A proline sits where one of this target's strands runs out into a loop, a rigid, greasy landmark beside an otherwise mixed surface. The target is a DUF4177 domain-containing protein from Verrucomicrobiota, and the binder is a small helical protein of 87 residues.

Target sequence: MNRYKTKVIETNKLKLKGEDISATIASLLESELNEMAEKGWKIFSITPSLLTEGAVRKLILCFEKDD

Starting binder sequence: SMTLVEAIAKALIDAYKRNKKSPGLLSSIINIFRNMMANAKTFAKAELKEEPGEKKPSEKEVKKLEKKIKSELKKAFQELLDLAKSS

In silico complex, binder last:
């Protein structure tokens, strides 16, 4: 039986002056992937999402656990 | 300097390196890469519209970045396959 869990990385909260947003997203994504793997969850899908007027990016992560 | 797609691909490859024996992980990552390839234009548009109220990017800008994203994904696919063969 497969279970699914979602998490969201909000890229608009990562906007800091002079910061490489993509590198920061890579670090946060890697952290989430490893944290969930320790709990027995594997990544199943990653979906970009635009909030309001297409100005804000989110990454919607879906994890799968096969028990 | 790194595109969003490149950042995602790097994180997924690193996750695979750490969990090579996780059942179904390779298949999931392959599917994510395929989905990002199929939606490369969407990722290009999202990358080019970083601020609220910014003008829409031109078709030329979108196509240029779409090609870069597809090239990055092809390289990531090859790296993933090479890692899978070495296990």

The proline is the target's P48. Around it lie the strand residues K42 to I46 and L59, and alongside runs a helix presenting S22, I25, A26, L29, E30, L33 and N34. The binder answers with two helices: its first lies mainly along the target's helix, its second mainly along the strands. The structures and the binding outcomes below are all computed; they are plausible, but nothing here has been measured.

Each mutant is compared with the template, meaning the best design so far. A mutant predicted to bind better becomes the new template; otherwise the template stands.

Problem: A to Y at position 11 of the binder: keep or toss, binding-wise?

Solution: Toss; predicted binding worsens greatly. In the template, A11 sits on the binder's first helix and packs against the target's L29 and E30. The model gives Y11 no dependable placement, so its new contacts can't be read. A likely reason is size: a large aromatic ring has to fit where a single methyl group sat. A11 stays.

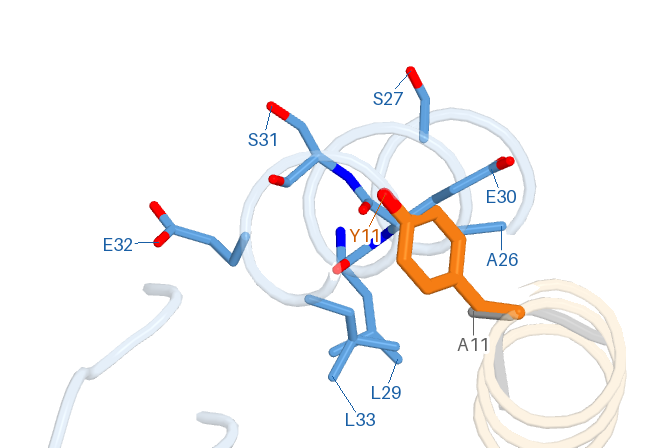
The A11Y substitution laid onto the earlier design's pose, with the old side chain in gray, the new one in orange and target residues A26, S27, L29, E30, S31, E32 and L33 in blue. In every panel, a dashed line is a polar contact in that particular model; the discussion ignores those that don't recur across predictions.

Problem: If you can, please tell me: with the F to W variant at position 43, does the binder become less sticky toward the target?

Solution: No, it is predicted to become stickier. F43, on the binder's second helix, packs on the target's P48. W43 keeps that contact and adds L59, while A11 of the binder loses its packing on E30. The larger aromatic surface probably suits this greasy patch. W43 enters the template.

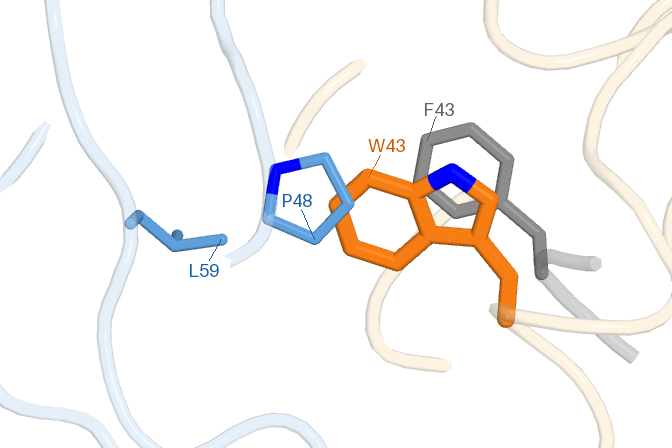
The F43W substitution, with target residues P48 and L59.

Problem: Does the double substitution M to L at position 2 and P to D at position 23 weaken binding?

Solution: No, predicted binding looks about the same. Both residues lie in binder loops. M2 packs on the target's S22 and bonds to it through its own backbone; L2 only grazes D20 and S22. P23 gives up a backbone hydrogen bond to the target's K42, and D23 is left with a faint contact there. These losses would suggest harm, so the contacts don't explain the result, and the pair can't be separated. The template keeps M2 and P23.

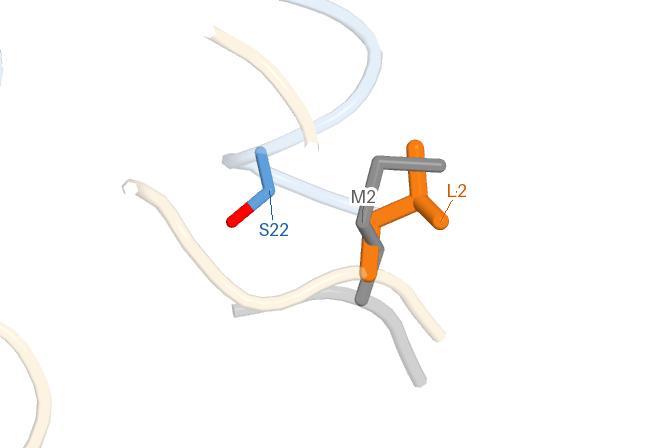
The M2L substitution, with target residue S22.

Problem: Does T to L at position 3 weaken the interaction between the binder and the target?

Solution: No, the interaction is predicted to be essentially unaffected. T3 lies in the loop before the first helix and touches the target's S22 only lightly. L3 does the same. The extra greasy bulk apparently finds nothing further to cover, which would account for the flat result. T3 remains.

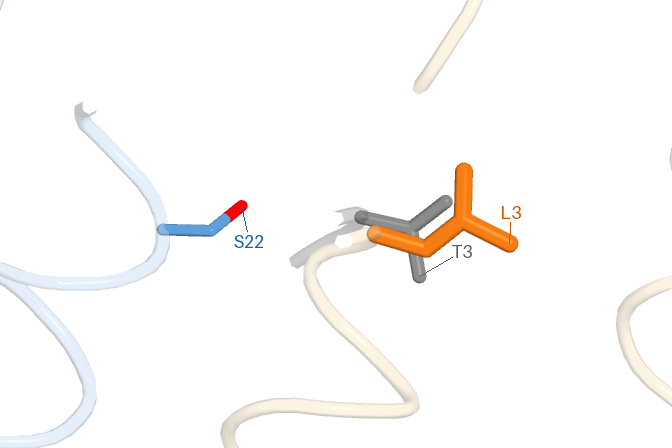
The T3L substitution, with target residue S22.

Problem: Imagine a version of this binder that differs from the template only by R to E at position 18. How would its affinity for the target compare?

Solution: Comparable affinity is predicted, despite the reversed charge. R18, toward the end of the first helix, packs on the target's N34; E18 barely reaches it. Meanwhile A11 of the binder regains packing on E30, which may offset the loss. R18 is retained.

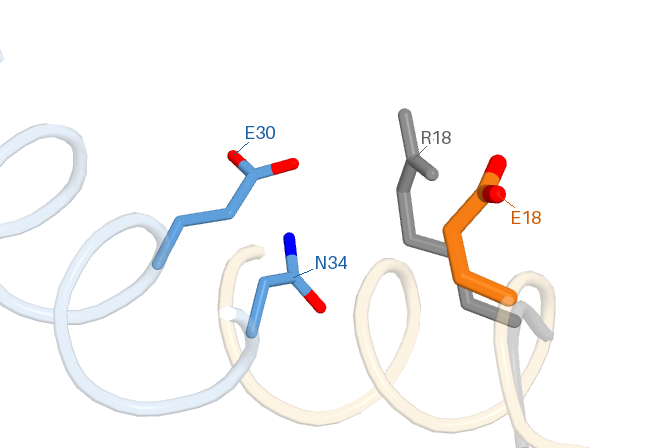
The R18E substitution, with target residues E30 and N34.

Problem: A to F at position 46: keep or toss, binding-wise?

Solution: Keep; predicted binding improves. On the second helix, A46 packs only on the target's V56. F46 instead packs across P48, S49, L50, R57, K58 and L59, and its backbone hydrogen-bonds to R57. Elsewhere in the binder, W43 gains I46, L12 gains L33 and the backbone of K49 bonds to R57, while I8 loses L59 and A15 loses L33. The likeliest reason for the gain is the broad surface a phenyl ring covers where a methyl group covered little. F46 joins the template.

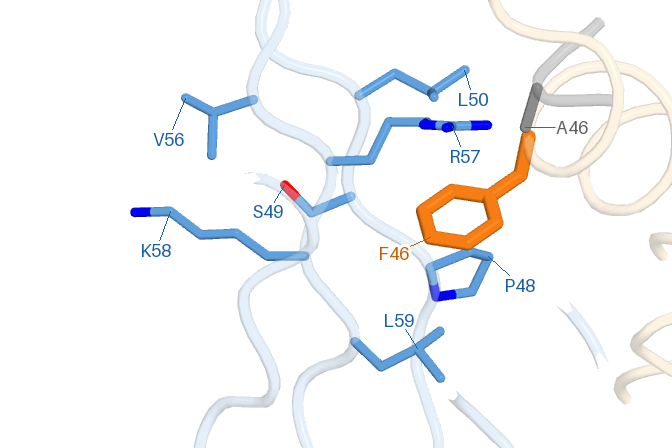
The A46F substitution, with target residues P48, S49, L50, V56, R57, K58 and L59.

Problem: If you can, please tell me: with the F to L variant at position 33, does the binder become less sticky toward the target?

Solution: No, it is predicted to be equally sticky. Neither F33 nor L33, on the binder's second helix, holds a steady contact with the target. One neighbor shifts, as the binder's L12 loses its packing on the target's own L33. A swap between two greasy side chains away from the interface would be expected to matter little. F33 stays.

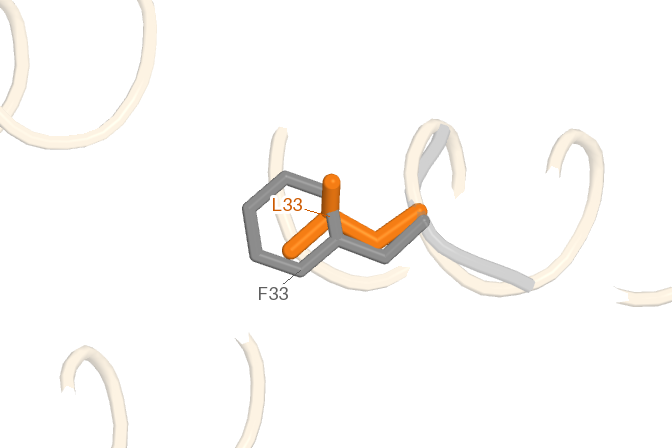
The F33L substitution, with no target residue close enough to be drawn.

Problem: Does the double substitution M to T at position 2 and S to F at position 28 weaken binding?

Solution: Yes, by a wide margin in the prediction. The template's S28, on the second helix, hydrogen-bonds to the backbone of the target's I43, and M2 lightly touches S22. Neither new side chain is placed reliably. Phenylalanine has no polar group with which to replace the serine's bond, a plausible cause, but the two substitutions were made together and the blame can't be divided. Both are dropped.

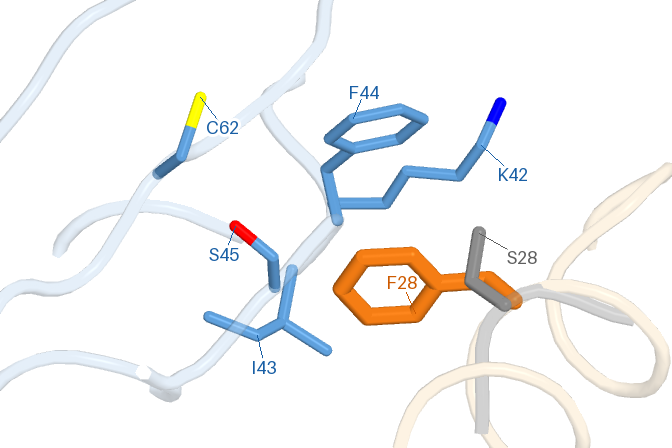
The S28F substitution laid onto the earlier design's pose, with target residues K42, I43, F44, S45 and C62.

Problem: Does pairing I to V at position 8 with L to F at position 12 weaken the interaction between the binder and the target?

Solution: Yes, the interaction is predicted to weaken greatly. On the first helix, V8 keeps the packing of I8 on the target's L29. F12 actually touches more than L12 did, adding L29 and I43 to L33 and I46. N19 also gains a hydrogen bond to N34, but R18 loses a salt bridge with E30, P23 its backbone bond to K42, and I32 its packing on I46. The bulkier ring may disturb its neighbors, though the contacts don't settle it. I8 and L12 return.

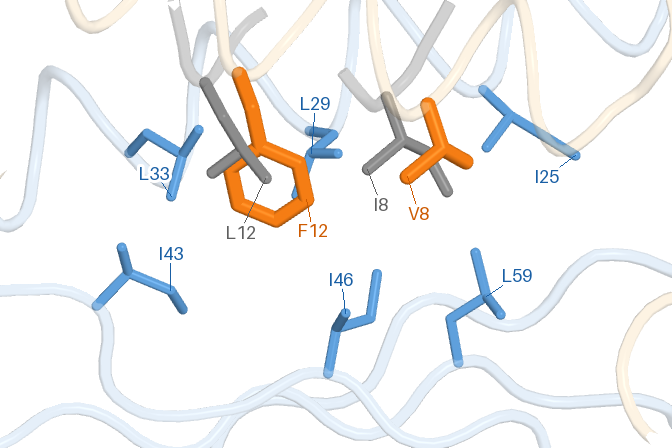
The L12F and I8V substitutions, with target residues I25, L29, L33, I43, I46 and L59.

Problem: Imagine a version of this binder that differs from the template only by I to T at position 32. How would its affinity for the target compare?

Solution: Much lower affinity is predicted. I32, central on the second helix, packs on the target's I43, F44, S45 and I46. T32 keeps only I46, adding a side-chain hydrogen bond to the backbone of F44; P23 also loses its backbone bond to K42. One new polar contact probably can't repay so much lost greasy packing. I32 stays.

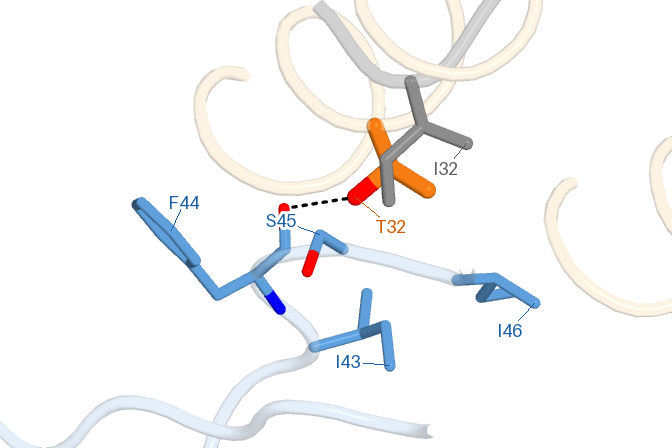
The I32T substitution, with target residues I43, F44, S45 and I46.

Problem: W to I at position 43 together with P to F at position 52: keep or toss, binding-wise?

Solution: Toss; predicted binding worsens greatly. W43 packs on the target's I46, P48 and L59, and P52, in a binder loop, packs on A55. The model places neither replacement reliably. Isoleucine is smaller and lacks the aromatic ring, which may forfeit part of the tryptophan's packing, but the effect of F52 is mixed in. The template keeps W43 and P52.

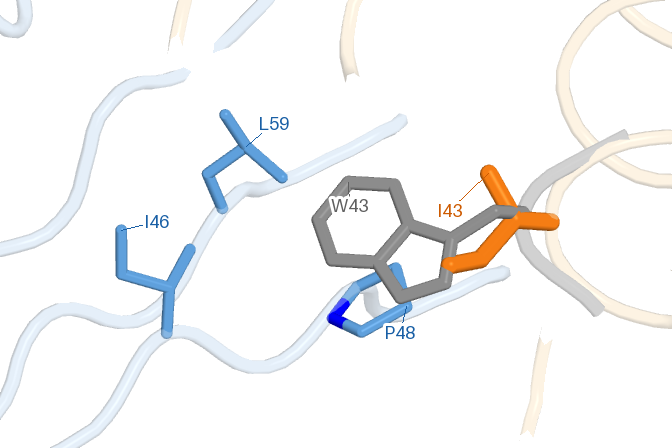
The W43I substitution laid onto the earlier design's pose, with target residues I46, P48 and L59.

Problem: If you can, please tell me: with the A to L variant at position 7 combined with D to N at position 14, does the binder become less sticky toward the target?

Solution: No, it is predicted to become stickier. Both positions are on the first helix. A7 lightly touches the target's S22 and A26; L7 packs on S22. D14 puts a negative charge near E30, while the neutral N14 hydrogen-bonds to E30 and packs on it. A11 regains E30, though L4 loses its backbone bond to S22 and R18 its salt bridge with E30. Relieving the like-charge clash is a likely help, but neither substitution can claim the gain alone. Both enter the template.

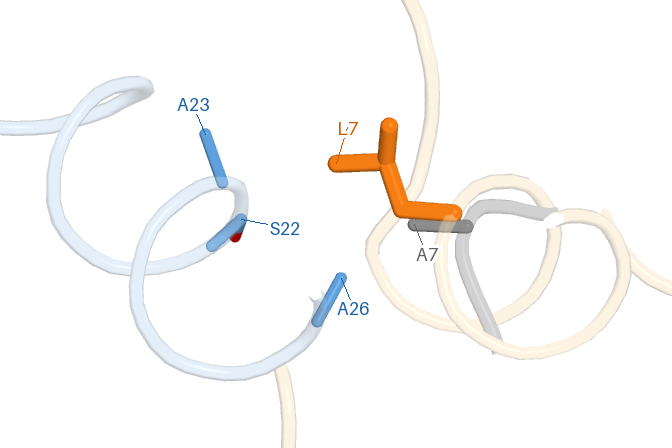
The A7L substitution, with target residues S22, A23 and A26.

Problem: Does A to S at position 15 weaken binding?

Solution: No, predicted binding looks unaffected. A15, on the first helix, packs on the target's L33, and S15 still does. L7 of the binder also picks up A23. Serine is nearly as small as alanine, so it probably fits the same space. A15 is kept.

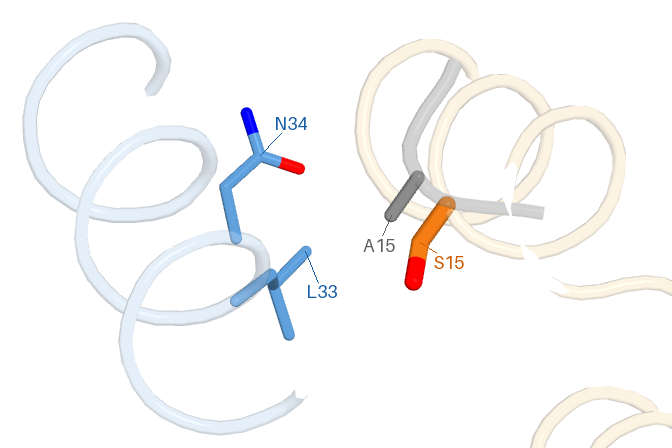
The A15S substitution, with target residues L33 and N34.

Problem: Does N to Q at position 35 weaken the interaction between the binder and the target?

Solution: No, the interaction is predicted to tighten. N35, on the second helix, has no steady contact with the target. Q35 hydrogen-bonds to the backbone of F44 and packs on S45. R18 gains a salt bridge with E38 and S28 packs on K42, while L12 loses I46. The same polar group on a longer side chain can plausibly reach the strand. Q35 joins the template.

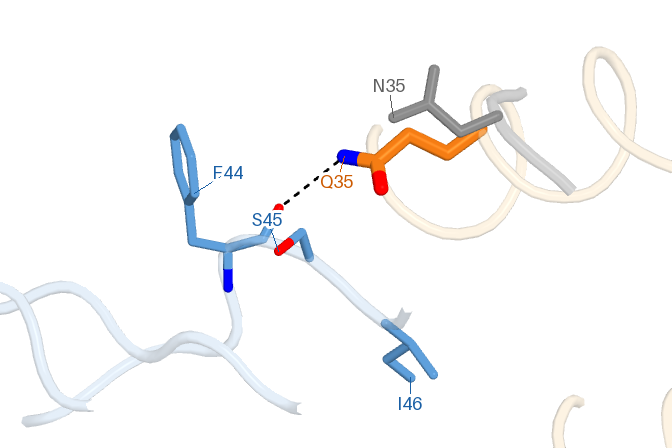
The N35Q substitution, with target residues F44, S45 and I46.

Problem: Imagine a version of this binder that differs from the template only by A to K at position 15. How would its affinity for the target compare?

Solution: Much lower affinity is predicted. A15 packs on the target's L33; K15 only brushes L33, N34 and A37. L12 loses L33, A11 loses E30 and N14 loses its hydrogen bond to E30, outweighing new packing by L4 and L7 on A26 and by T42 on P48. A long, charged side chain probably suits this close, greasy contact poorly. A15 stays.

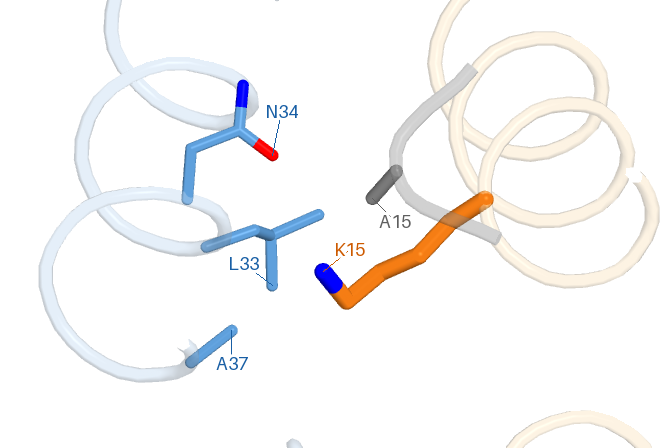
The A15K substitution, with target residues L33, N34 and A37.

Problem: R to H at position 18: keep or toss, binding-wise?

Solution: Either; predicted binding is about the same. R18 packs on the target's N34 and forms a salt bridge with E38. H18 only lightly touches E30 and N34, while the backbone of E47 gains a hydrogen bond to R57. The salt bridge may add little overall, perhaps because it is exposed to water. The template retains R18.

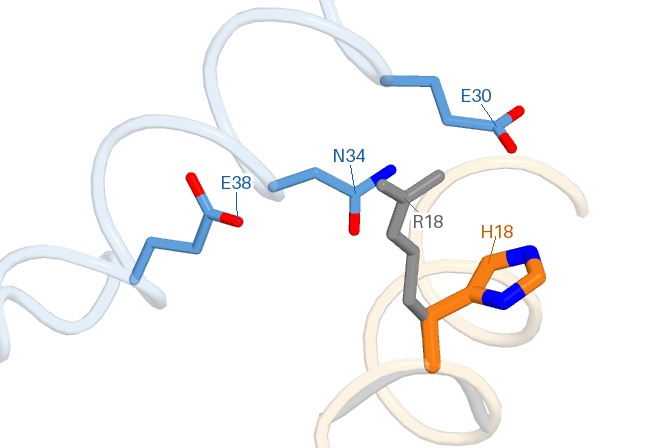
The R18H substitution, with target residues E30, N34 and E38.

Problem: If you can, please tell me: with the I to V variant at position 32, does the binder become less sticky toward the target?

Solution: No, it is predicted to be about equally sticky. V32 still packs on the target's I43 and I46, losing only S45 from the contacts of I32. Valine is slightly smaller but just as greasy, which probably preserves what matters here. I32 remains.

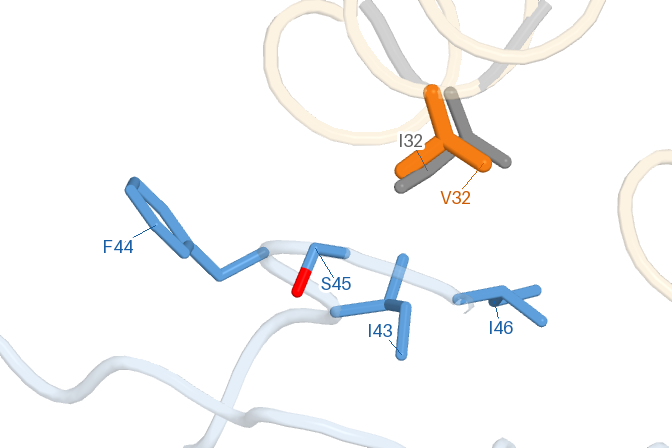
The I32V substitution, with target residues I43, F44, S45 and I46.

Problem: Does A to G at position 11 weaken binding?

Solution: Yes, it does, and the predicted loss is large. A11 packs on the target's E30; G11 hardly meets it. N14 loses both its hydrogen bond to E30 and its packing there, and A15 loses L33, though L7 gains A26 and the backbone of F46 bonds to R57. Glycine lacks the methyl group that made the contact and tends to loosen a helix, a likely combination of costs. A11 stays.

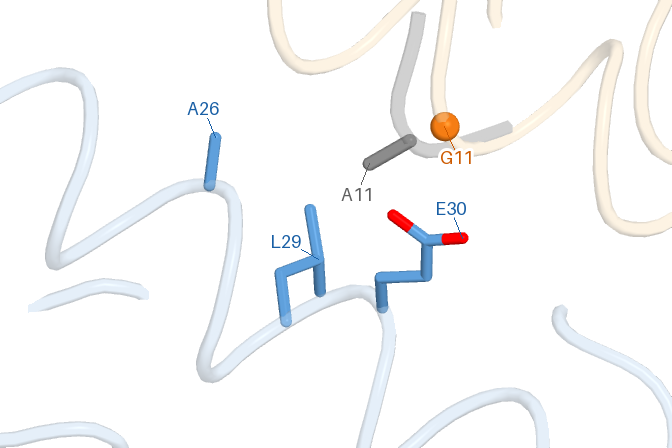
The A11G substitution, with target residues A26, L29 and E30.

Problem: Does E to A at position 50 weaken the interaction between the binder and the target?

Solution: No, the interaction is predicted to be essentially unaffected. E50 lies in a binder loop with no steady contact to the target, and A50 has none either. Removing a charge that meets nothing would be expected to change little. E50 is kept.

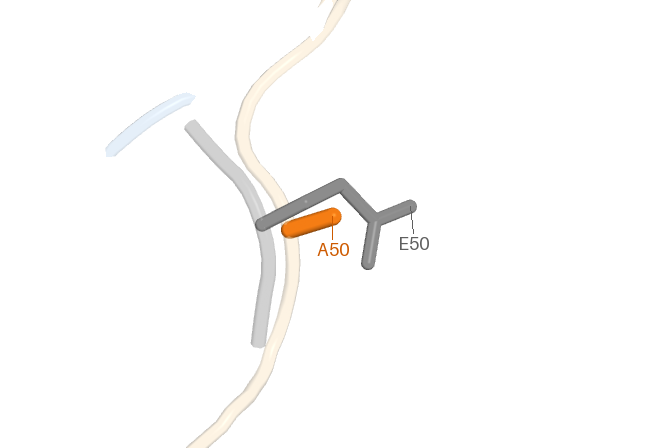
The E50A substitution, with no target residue close enough to be drawn.

The overall best is therefore the template carrying A7L, D14N, N35Q, F43W and A46F, predicted to bind far better than the starting design.

Final binder sequence: SMTLVELIAKALINAYKRNKKSPGLLSSIINIFRQMMANAKTWAKFELKEEPGEKKPSEKEVKKLEKKIKSELKKAFQELLDLAKSS

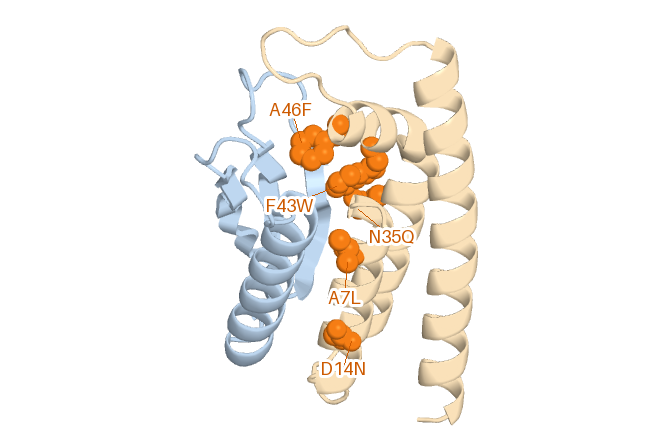
The whole final complex, with the target in pale blue, the binder in pale orange and the side chains that differ from the start as orange spheres.

What does this target want from a binder? Around P48, L50 and L59, the predictions favor broad aromatic side chains, as at binder positions 43 and 46. Against I43 and I46 they favor a branched, greasy residue at position 32: isoleucine or valine, not threonine. Along the strand's backbone, Q35 offers a useful polar reach, and S28 makes a similar bond that seems worth keeping, though its only replacement was tested alongside another change.

Against the target's helix, small is favored. Position 11 wants alanine, neither larger nor smaller among the residues tried, and position 15 accepts alanine or serine but not lysine. Near E30, a neutral, hydrogen-bonding residue at position 14 looks preferable to a negative one, and leucine at position 7 may help, though those two arrived together. Position 18 tolerates arginine, glutamate or histidine, so its charge is a weak lever. Positions 3, 33 and 50 offer little to gain from the changes tried.

The things to avoid are bulk or charge pressed against the helix, polar swaps in the greasy center, and trust in contact number alone: the I8V and L12F pair gained several contacts and was still predicted to bind far worse.